Editing a minibinder against a Colwellia DUF2059 protein

The surface this binder covers is mostly helical, with hydrophobic patches bordered by acidic and basic side chains. It belongs to a DUF2059 domain-containing protein from an unclassified Colwellia, and the binder is a helical miniprotein of 64 residues.

Target sequence: MRIFIFLVLISTSNFASANSSVDAENEGEAVGILFGYLKEVDVYKFMCSKYAPEMKETISRATDDWMNRNNTIVASLLSGLERTPENEVNELLAVAQKTSRNRIILFNKLSKTEQGELCSKMVTGLTEDTVKQKYPLAIKHLSK

Starting binder: MSIKEILSNLNDDDSVDEVLEFLEEMVKVAEESGGTSPVVLGFVRYRIDIMSSPDGEPFRRLAT

Folding the sequences together gives this model.
Amino acid sequence: MRIFIFLVLISTSNFASANSSVDAENEGEAVGILFGYLKEVDVYKFMCSKYAPEMKETISRATDDWMNRNNTIVASLLSGLERTPENEVNELLAVAQKTSRNRIILFNKLSKTEQGELCSKMVTGLTEDTVKQKYPLAIKHLSK
Amino acid sequence: MSIKEILSNLNDDDSVDEVLEFLEEMVKVAEESGGTSPVVLGFVRYRIDIMSSPDGEPFRRLAT
């Protein structure tokens, strides 16, 4: 009785607070989130290939495997971008380019240990599909 | 202020805290315009989330 009640209260409060605040409320936001995730993957491929070259093959393979396993989600993302007005896509690309440039500059300032740990964590995330755990509603919108 | 104006003020070497302030302002602008692009909003909120998460900690330490 006590353990069950305790677990239910903790699960309801902490899980909702930790995970749902950013997840997609509609298909457009799901497109934005998944575009963001794949852009982050692309930035990590660049950064890890340049600054942690021992990880280059590993992150490239993990990325390709993810794209193949999730080809339906990728197709839905591309279709969603095609339906998005051109001025909004241009704005999206501008924000993505500017903020990605900043991330690359900051990554270069990290220690070699920190760089390697971040690259390994991206590989693990790709391998284990952690984006599906973090943004289940965005994934649901793009898996129709 | 527009998202374009916010972007023009963001420097390539800004700290995480400065970038987060610009991204939060973009959310405000998007919400206030009434014609918010859900795609742009979703991206910006995603970027805030990853920069604020435990995975963002090494980047945030650079600001201290």
């Amino acid at each position: 009785m006590r353990i069950f009640i305790f677990l239910v209260l903790i699960s309801t409060s902490n899980f909702a607070s930790a995970n749902s605040s950013v997840d997609a409320e509609n298909e457009g936001e799901a497109v934005g989130i998944l575009f963001g995730y794949l852009k982050e993957v692309d930035v990590y491929k660049f950064m890890c290939s340049k600054y942690a070259p021992e990880m280059k093959e590993t992150i490239s393979r993990a990325t390709d495997d993810w794209m193949n396993r999730n080809n339906t989600i990728v197709a839905s993302l591309l279709s969603g971008l095609e339906r998005t007005p051109e001025n909004e896509v241009n704005e999206l690309l501008a924000v993505a380019q500017k903020t990605s440039r900043n991330r690359i500059i900051l990554f270069n300032k990290l220690s070699k240990t920190e760089q390697g740990e971040l690259c390994s964590k991206m590989v693990t995330g790709l391998t284990e599909d952690t984006v599906k755990q973090k943004y289940p509603l965005a994934i649901k919108h793009l898996s129709k | 202020m527009s998202i374009k104006e916010i972007l023009s003020n963001l420097n390539d070497d800004d700290s995480v805290d400065e970038v987060l302030e610009f991204l939060e302002e973009m959310v405000k602008v998007a919400e206030e315009s009434g014609g918010t692009s859900p795609v742009v909003l979703g991206f910006v909120r995603y970027r805030i989330d990853i920069m604020s998460s435990p995975d963002g900690e090494p980047f945030r330490r650079l600001a201290t």

All structures and outcomes here are computed predictions, untested by experiment. Each mutant is made from, and compared with, the best design so far, called the reference. Residues belong to the binder unless marked as the target's.

Against the starting reference, the D13E+Y46H mutant wins on predicted affinity. In the loop after helix 1, E13 rests on target I105, which the shorter aspartate only grazes. In helix 3, H46 keeps target I33, G36 and Y135 but gives up target Y37 and E40, while R47 leaves the like-charged target R103. Either edit could be responsible, and both enter the reference.

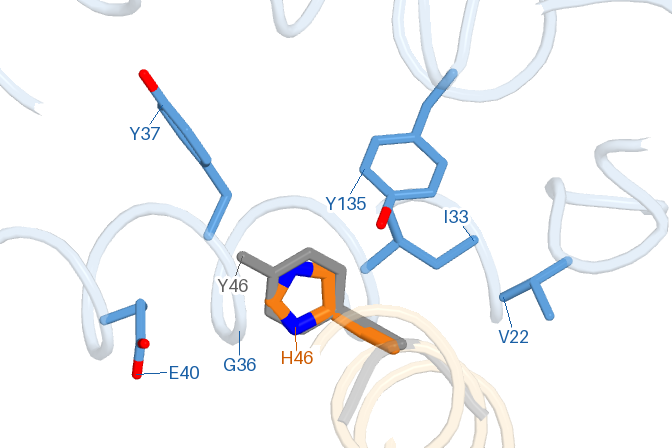
Y46H beside target I33, G36, Y37, E40 and Y135, with the old side chain gray, the new one orange and target residues blue. Each close-up shows one of several predicted models, with close polar atoms joined by dashes; the description keeps to bonds found in a majority of the models.

For V40L+I50V, the computed verdict is detrimental. In helix 3, L40 keeps target L92 but loses target E91, and the shorter V50 scarcely reaches target E40. V39 also loses target L92, so looser packing from either edit may be the cause.

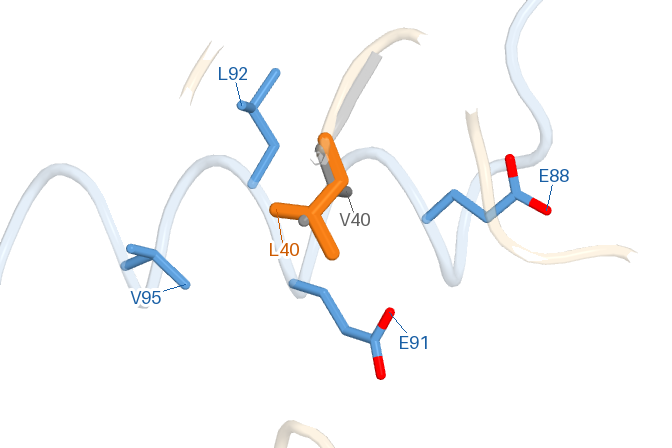
V40L with target E88, E91, L92 and V95.

Binding under D12I is predicted to be severely impaired. Loop residue D12 forms a salt bridge with target R101, makes a backbone hydrogen bond to target N102 and touches target I105. Isoleucine holds none of these, and the binder shifts position, suggesting that the acidic side chain anchors the loop.

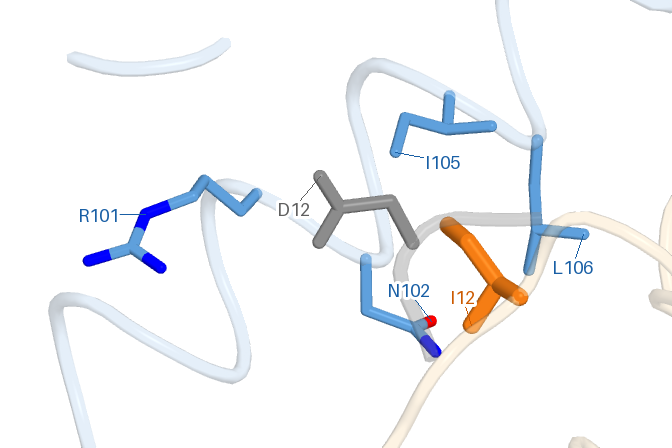
D12I near target R101, N102 and I105, with the old binder laid onto the new pose.

Against the reference, L7M+V40Y loses heavily on predicted affinity. In helix 1, M7 keeps target V95 and K98 but leaves target A94. The bulky Y40 loses target E91, and D12 and E13 come off target I105. The two edits' effects cannot be separated here.

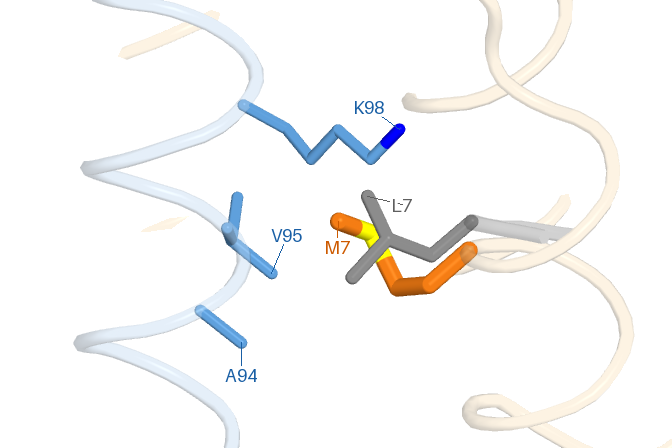
L7M with target A94, V95 and K98.

The L10W+R61H mutant is predicted to be detrimental. W10 retains the loop's hold on target K98 and adds target T99, but H61 in helix 4 loses arginine's salt bridge to target E114. Histidine is shorter and mostly neutral, and the lost charge pair may outweigh the added packing.

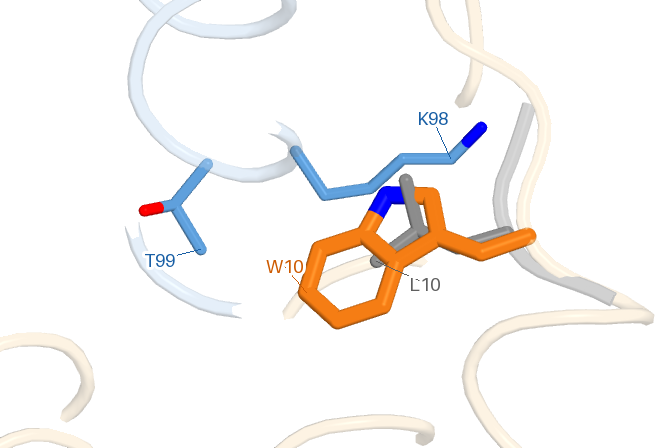
L10W with target K98 and T99.

Modelled binding under F43M is preserved. F43 in helix 3 lies over target G32, F35, G36, L92, V95 and A96, and methionine reaches all but target F35. A flexible hydrophobic chain apparently can stand in for the ring, though the reference keeps phenylalanine.

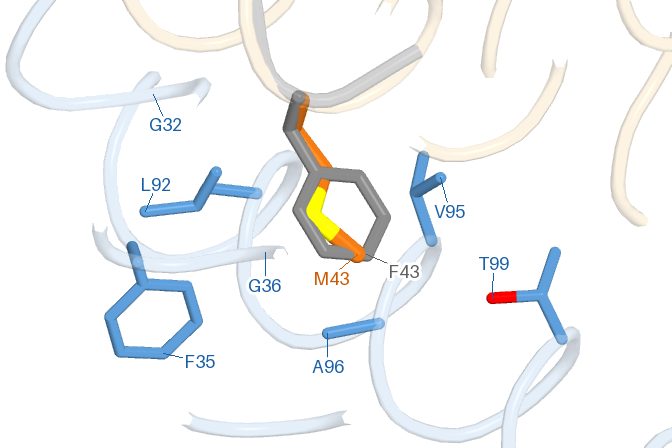
F43M among target G32, F35, G36, L92, V95 and A96.

Against the reference, E13I loses by a wide margin on computed affinity. I13 gives up glutamate's contact with target I105, D12 loses its salt bridge to target R101, and L7 leaves target A94 and K98. Isoleucine might seem a natural partner for another isoleucine, but here it appears to unsettle the loop.

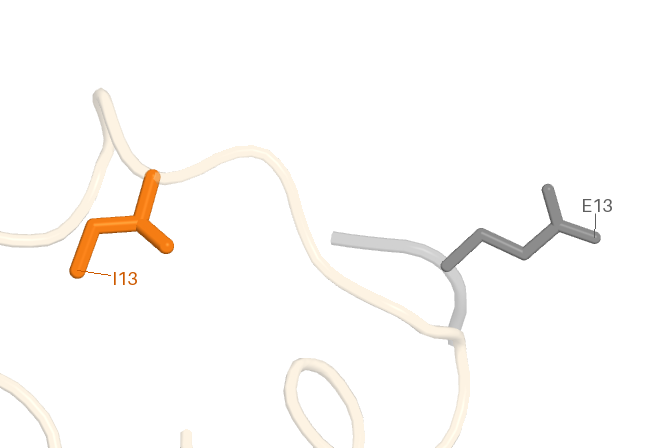
E13I, with the old binder laid onto the new pose.

For E13A+R61A, the predicted verdict is strongly detrimental. A13 exchanges contact with target I105 for a backbone hydrogen bond to target K98, while L10 loses its own bond to that lysine. A61 cannot pair with target E114. Removing either charged side chain could contribute.

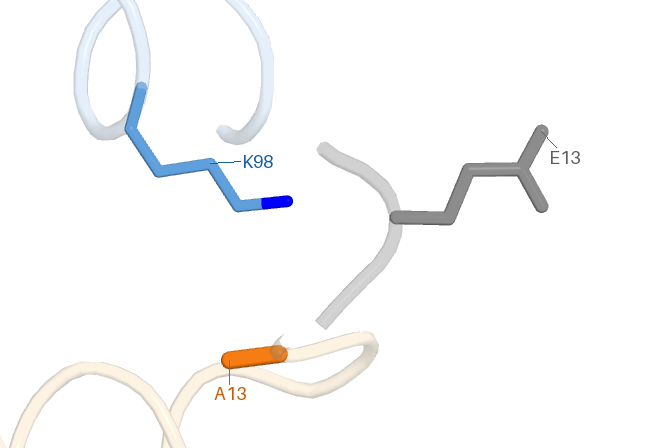
E13A near target K98, with the old binder laid onto the new pose.

Binding under L41Q is expected to be greatly impaired. Leucine and glutamine alike only brush target E29 from helix 3, and although L7 loses target K98, the contacts do not explain so large a drop. The leucine may instead support the binder's own fold.

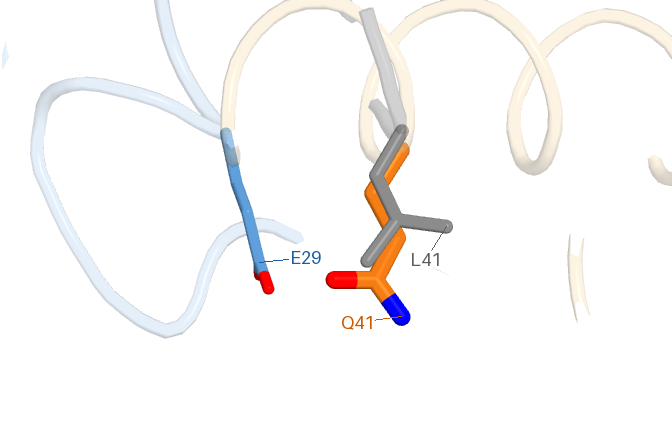
L41Q with target E29.

Against the reference, L10Y+M26V loses on predicted affinity. Y10 keeps the backbone hydrogen bond to target K98 but no longer lies against it. In helix 2, V26 falls short of target V95, which F22 now touches instead. Lost packing at either site could account for the result.

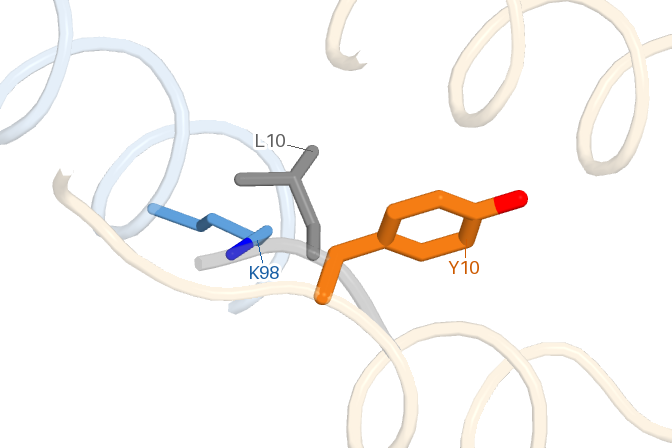
L10Y with target K98.

For S37K, the computed verdict is beneficial. In the loop before helix 3, serine hydrogen bonds to target E88, whereas lysine forms a salt bridge with target E91. V39 and V40 then gain backbone hydrogen bonds to target E88. The long, positive side chain seems to suit this acidic patch while letting the start of the helix engage it. K37 joins the reference.

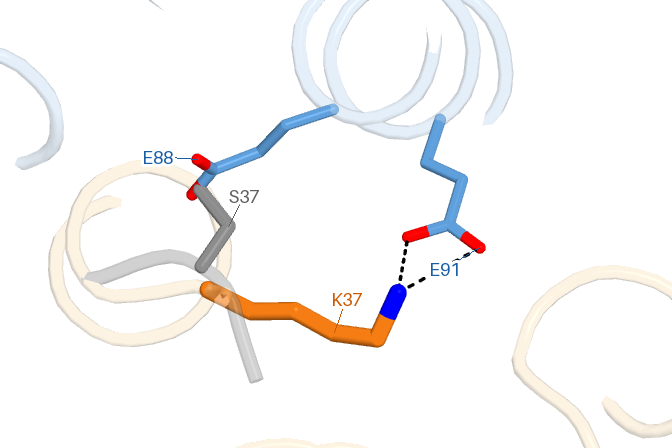
S37K with target E88 and E91.

Predicted binding under V40L+R45K is impaired. K45 in helix 3 keeps arginine's salt bridge to target E29, adds one to target E25 and bonds to the backbone of target S21. However, L40 and V39 both stop nestling against target E88 and L92. The new polar contacts apparently fail to make up for that.

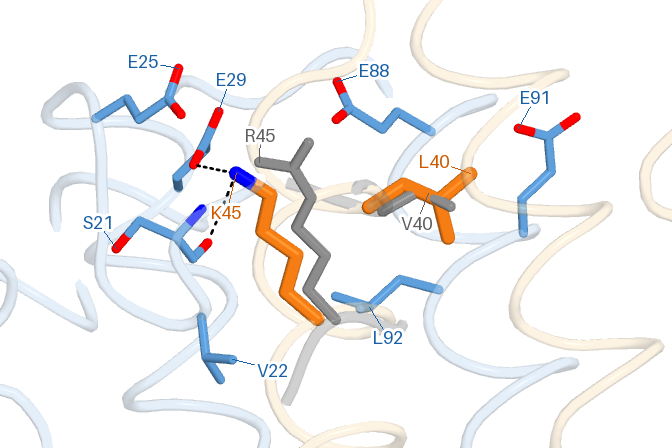
V40L+R45K with target S21, E25, E29, E88, E91 and L92.

Against the reference, F59Y ties on predicted affinity. Either ring, projecting from helix 4, sits among target R103, L106, F107, L110 and L118. Tyrosine adds a hydrogen bond to target Y44, which may only repay the cost of taking its hydroxyl out of water. F59 stays.

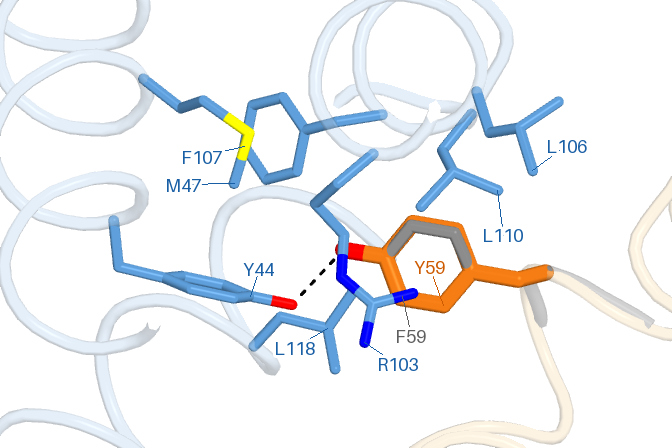
F59Y among target Y44, R103, L106, F107, L110 and L118.

The D49E+A63H mutant is predicted to be inconsequential, and neither edit is kept. In helix 3, E49 retains target V22 and Y135 and trades a salt bridge with target K134 for a hydrogen bond to target S20, plausibly an even exchange. Position 63 has no lasting target contact with either side chain.

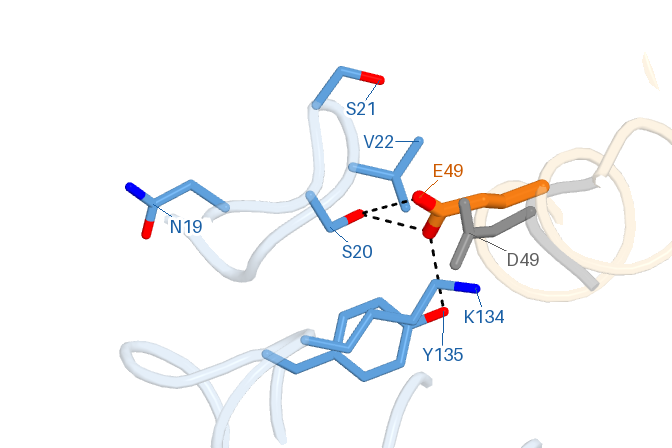
D49E with target S20, V22, K134 and Y135.

Modelled binding under N11L+S53K is sharply impaired. L11 loses asparagine's faint contact with target N102, and K53 skims target S20 rather than target K134. Farther away, P58 leaves target E114 and F59 leaves target L110. The edited residues' contacts explain little, but both lie in loops, whose shape may depend on small polar side chains.

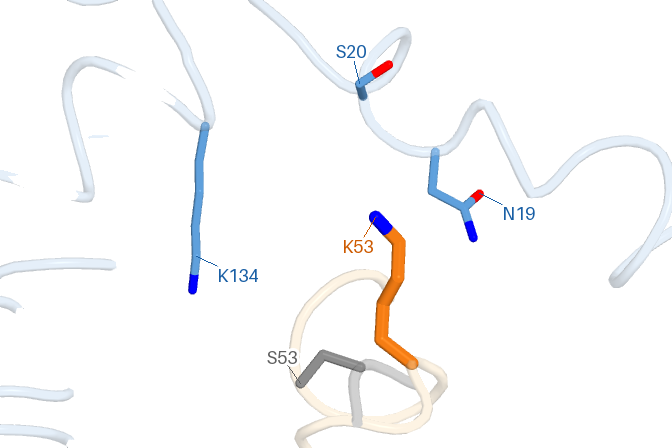
S53K with target N19, S20 and K134.

Against the reference, V16F+V19I loses badly on computed affinity. Both helix 2 side chains grow into firmer contact, F16 with target L106 and I19 with target N102. Yet L7 and D12 lose interactions with target K98, and E13 leaves target I105. The added bulk may prop the neighboring segment away from the surface.

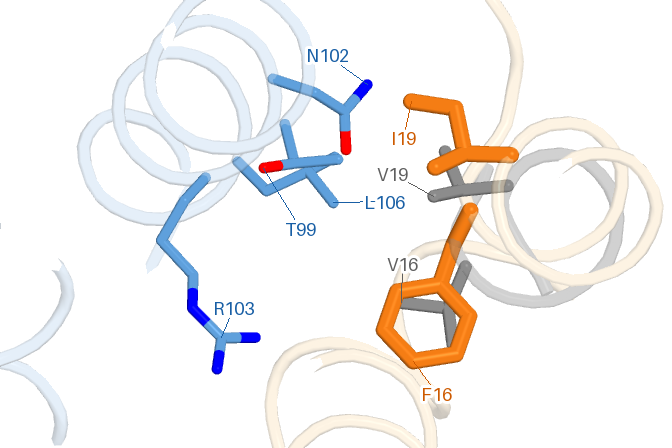
V16F+V19I with target T99, N102, R103 and L106.

For V40L+H46F, the predicted verdict is inconsequential, so the reference stands. F46 adds target Y37 and E40 to histidine's contacts, while L40 again loses its packing against target E88 and L92. A gain at one site may cancel a loss at the other, but neither edit is tested alone.

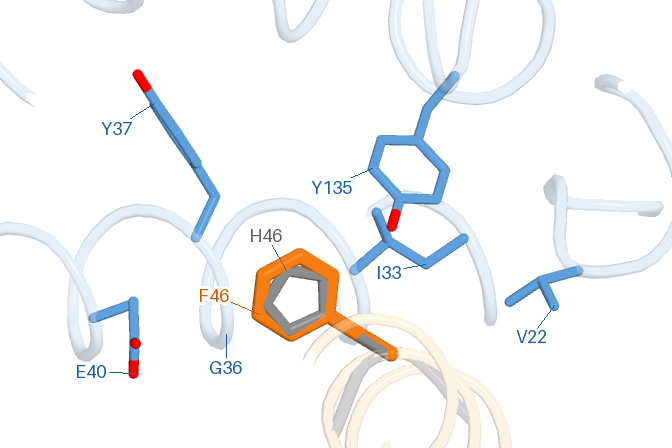
H46F with target I33, G36, Y37, E40 and Y135.

Binding under L7M alone is predicted to be impaired. Like leucine, M7 touches target A94, V95 and K98, and it adds a backbone hydrogen bond to that lysine. D12 loses its salt bridge to target K98, but this also happens without penalty in D49E+A63H, so the contacts leave the cause unclear.

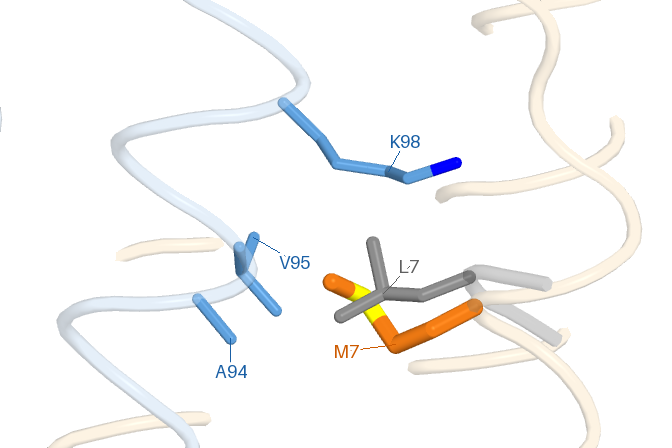
L7M beside target A94, V95 and K98.

The best design overall carries D13E+S37K+Y46H and is predicted to bind far better than the starting binder, with a confidently modelled interface.

Final binder: MSIKEILSNLNDEDSVDEVLEFLEEMVKVAEESGGTKPVVLGFVRHRIDIMSSPDGEPFRRLAT

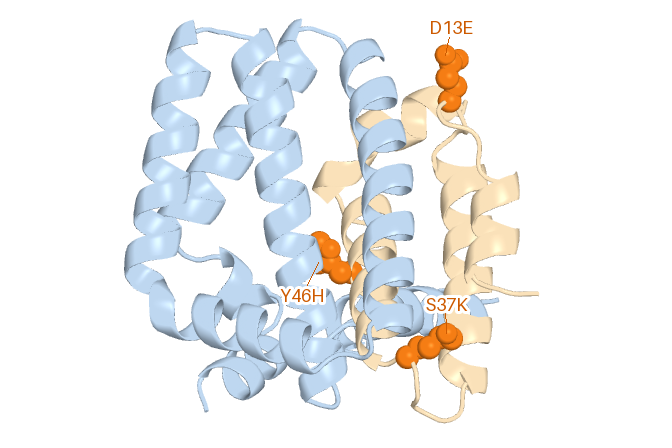
The final complex, with the target pale blue, the binder pale orange and the side chains from D13E, S37K and Y46H as orange spheres.

The predictions favor a binder that covers this target's hydrophobic patches and matches the charges around them. L7 covers target A94 and V95, V39 and V40 meet target L92, and F43 lies over target G32 and G36, where methionine serves about equally well. Position 59 suits an aromatic ring, phenylalanine or tyrosine, against target L106, F107 and L110.

Among charged residues, the clearest preferences are an acidic D12 facing target R101 and a lysine at 37 facing target E91. E13 beside target I105 and H46 beside target I33 are favored as a pair. R61 opposite target E114 also looks worth keeping, although it is only ever replaced alongside another edit.

The predictions disfavor isoleucine at 12 or 13, methionine at 7 and glutamine at 41. Paired edits also argue, less directly, against extra bulk at 10, 16, 19 or 40 and against replacing the small polar loop residues at 11 and 53. A new contact is not enough to raise predicted affinity, so each edit is best judged together with what it displaces elsewhere.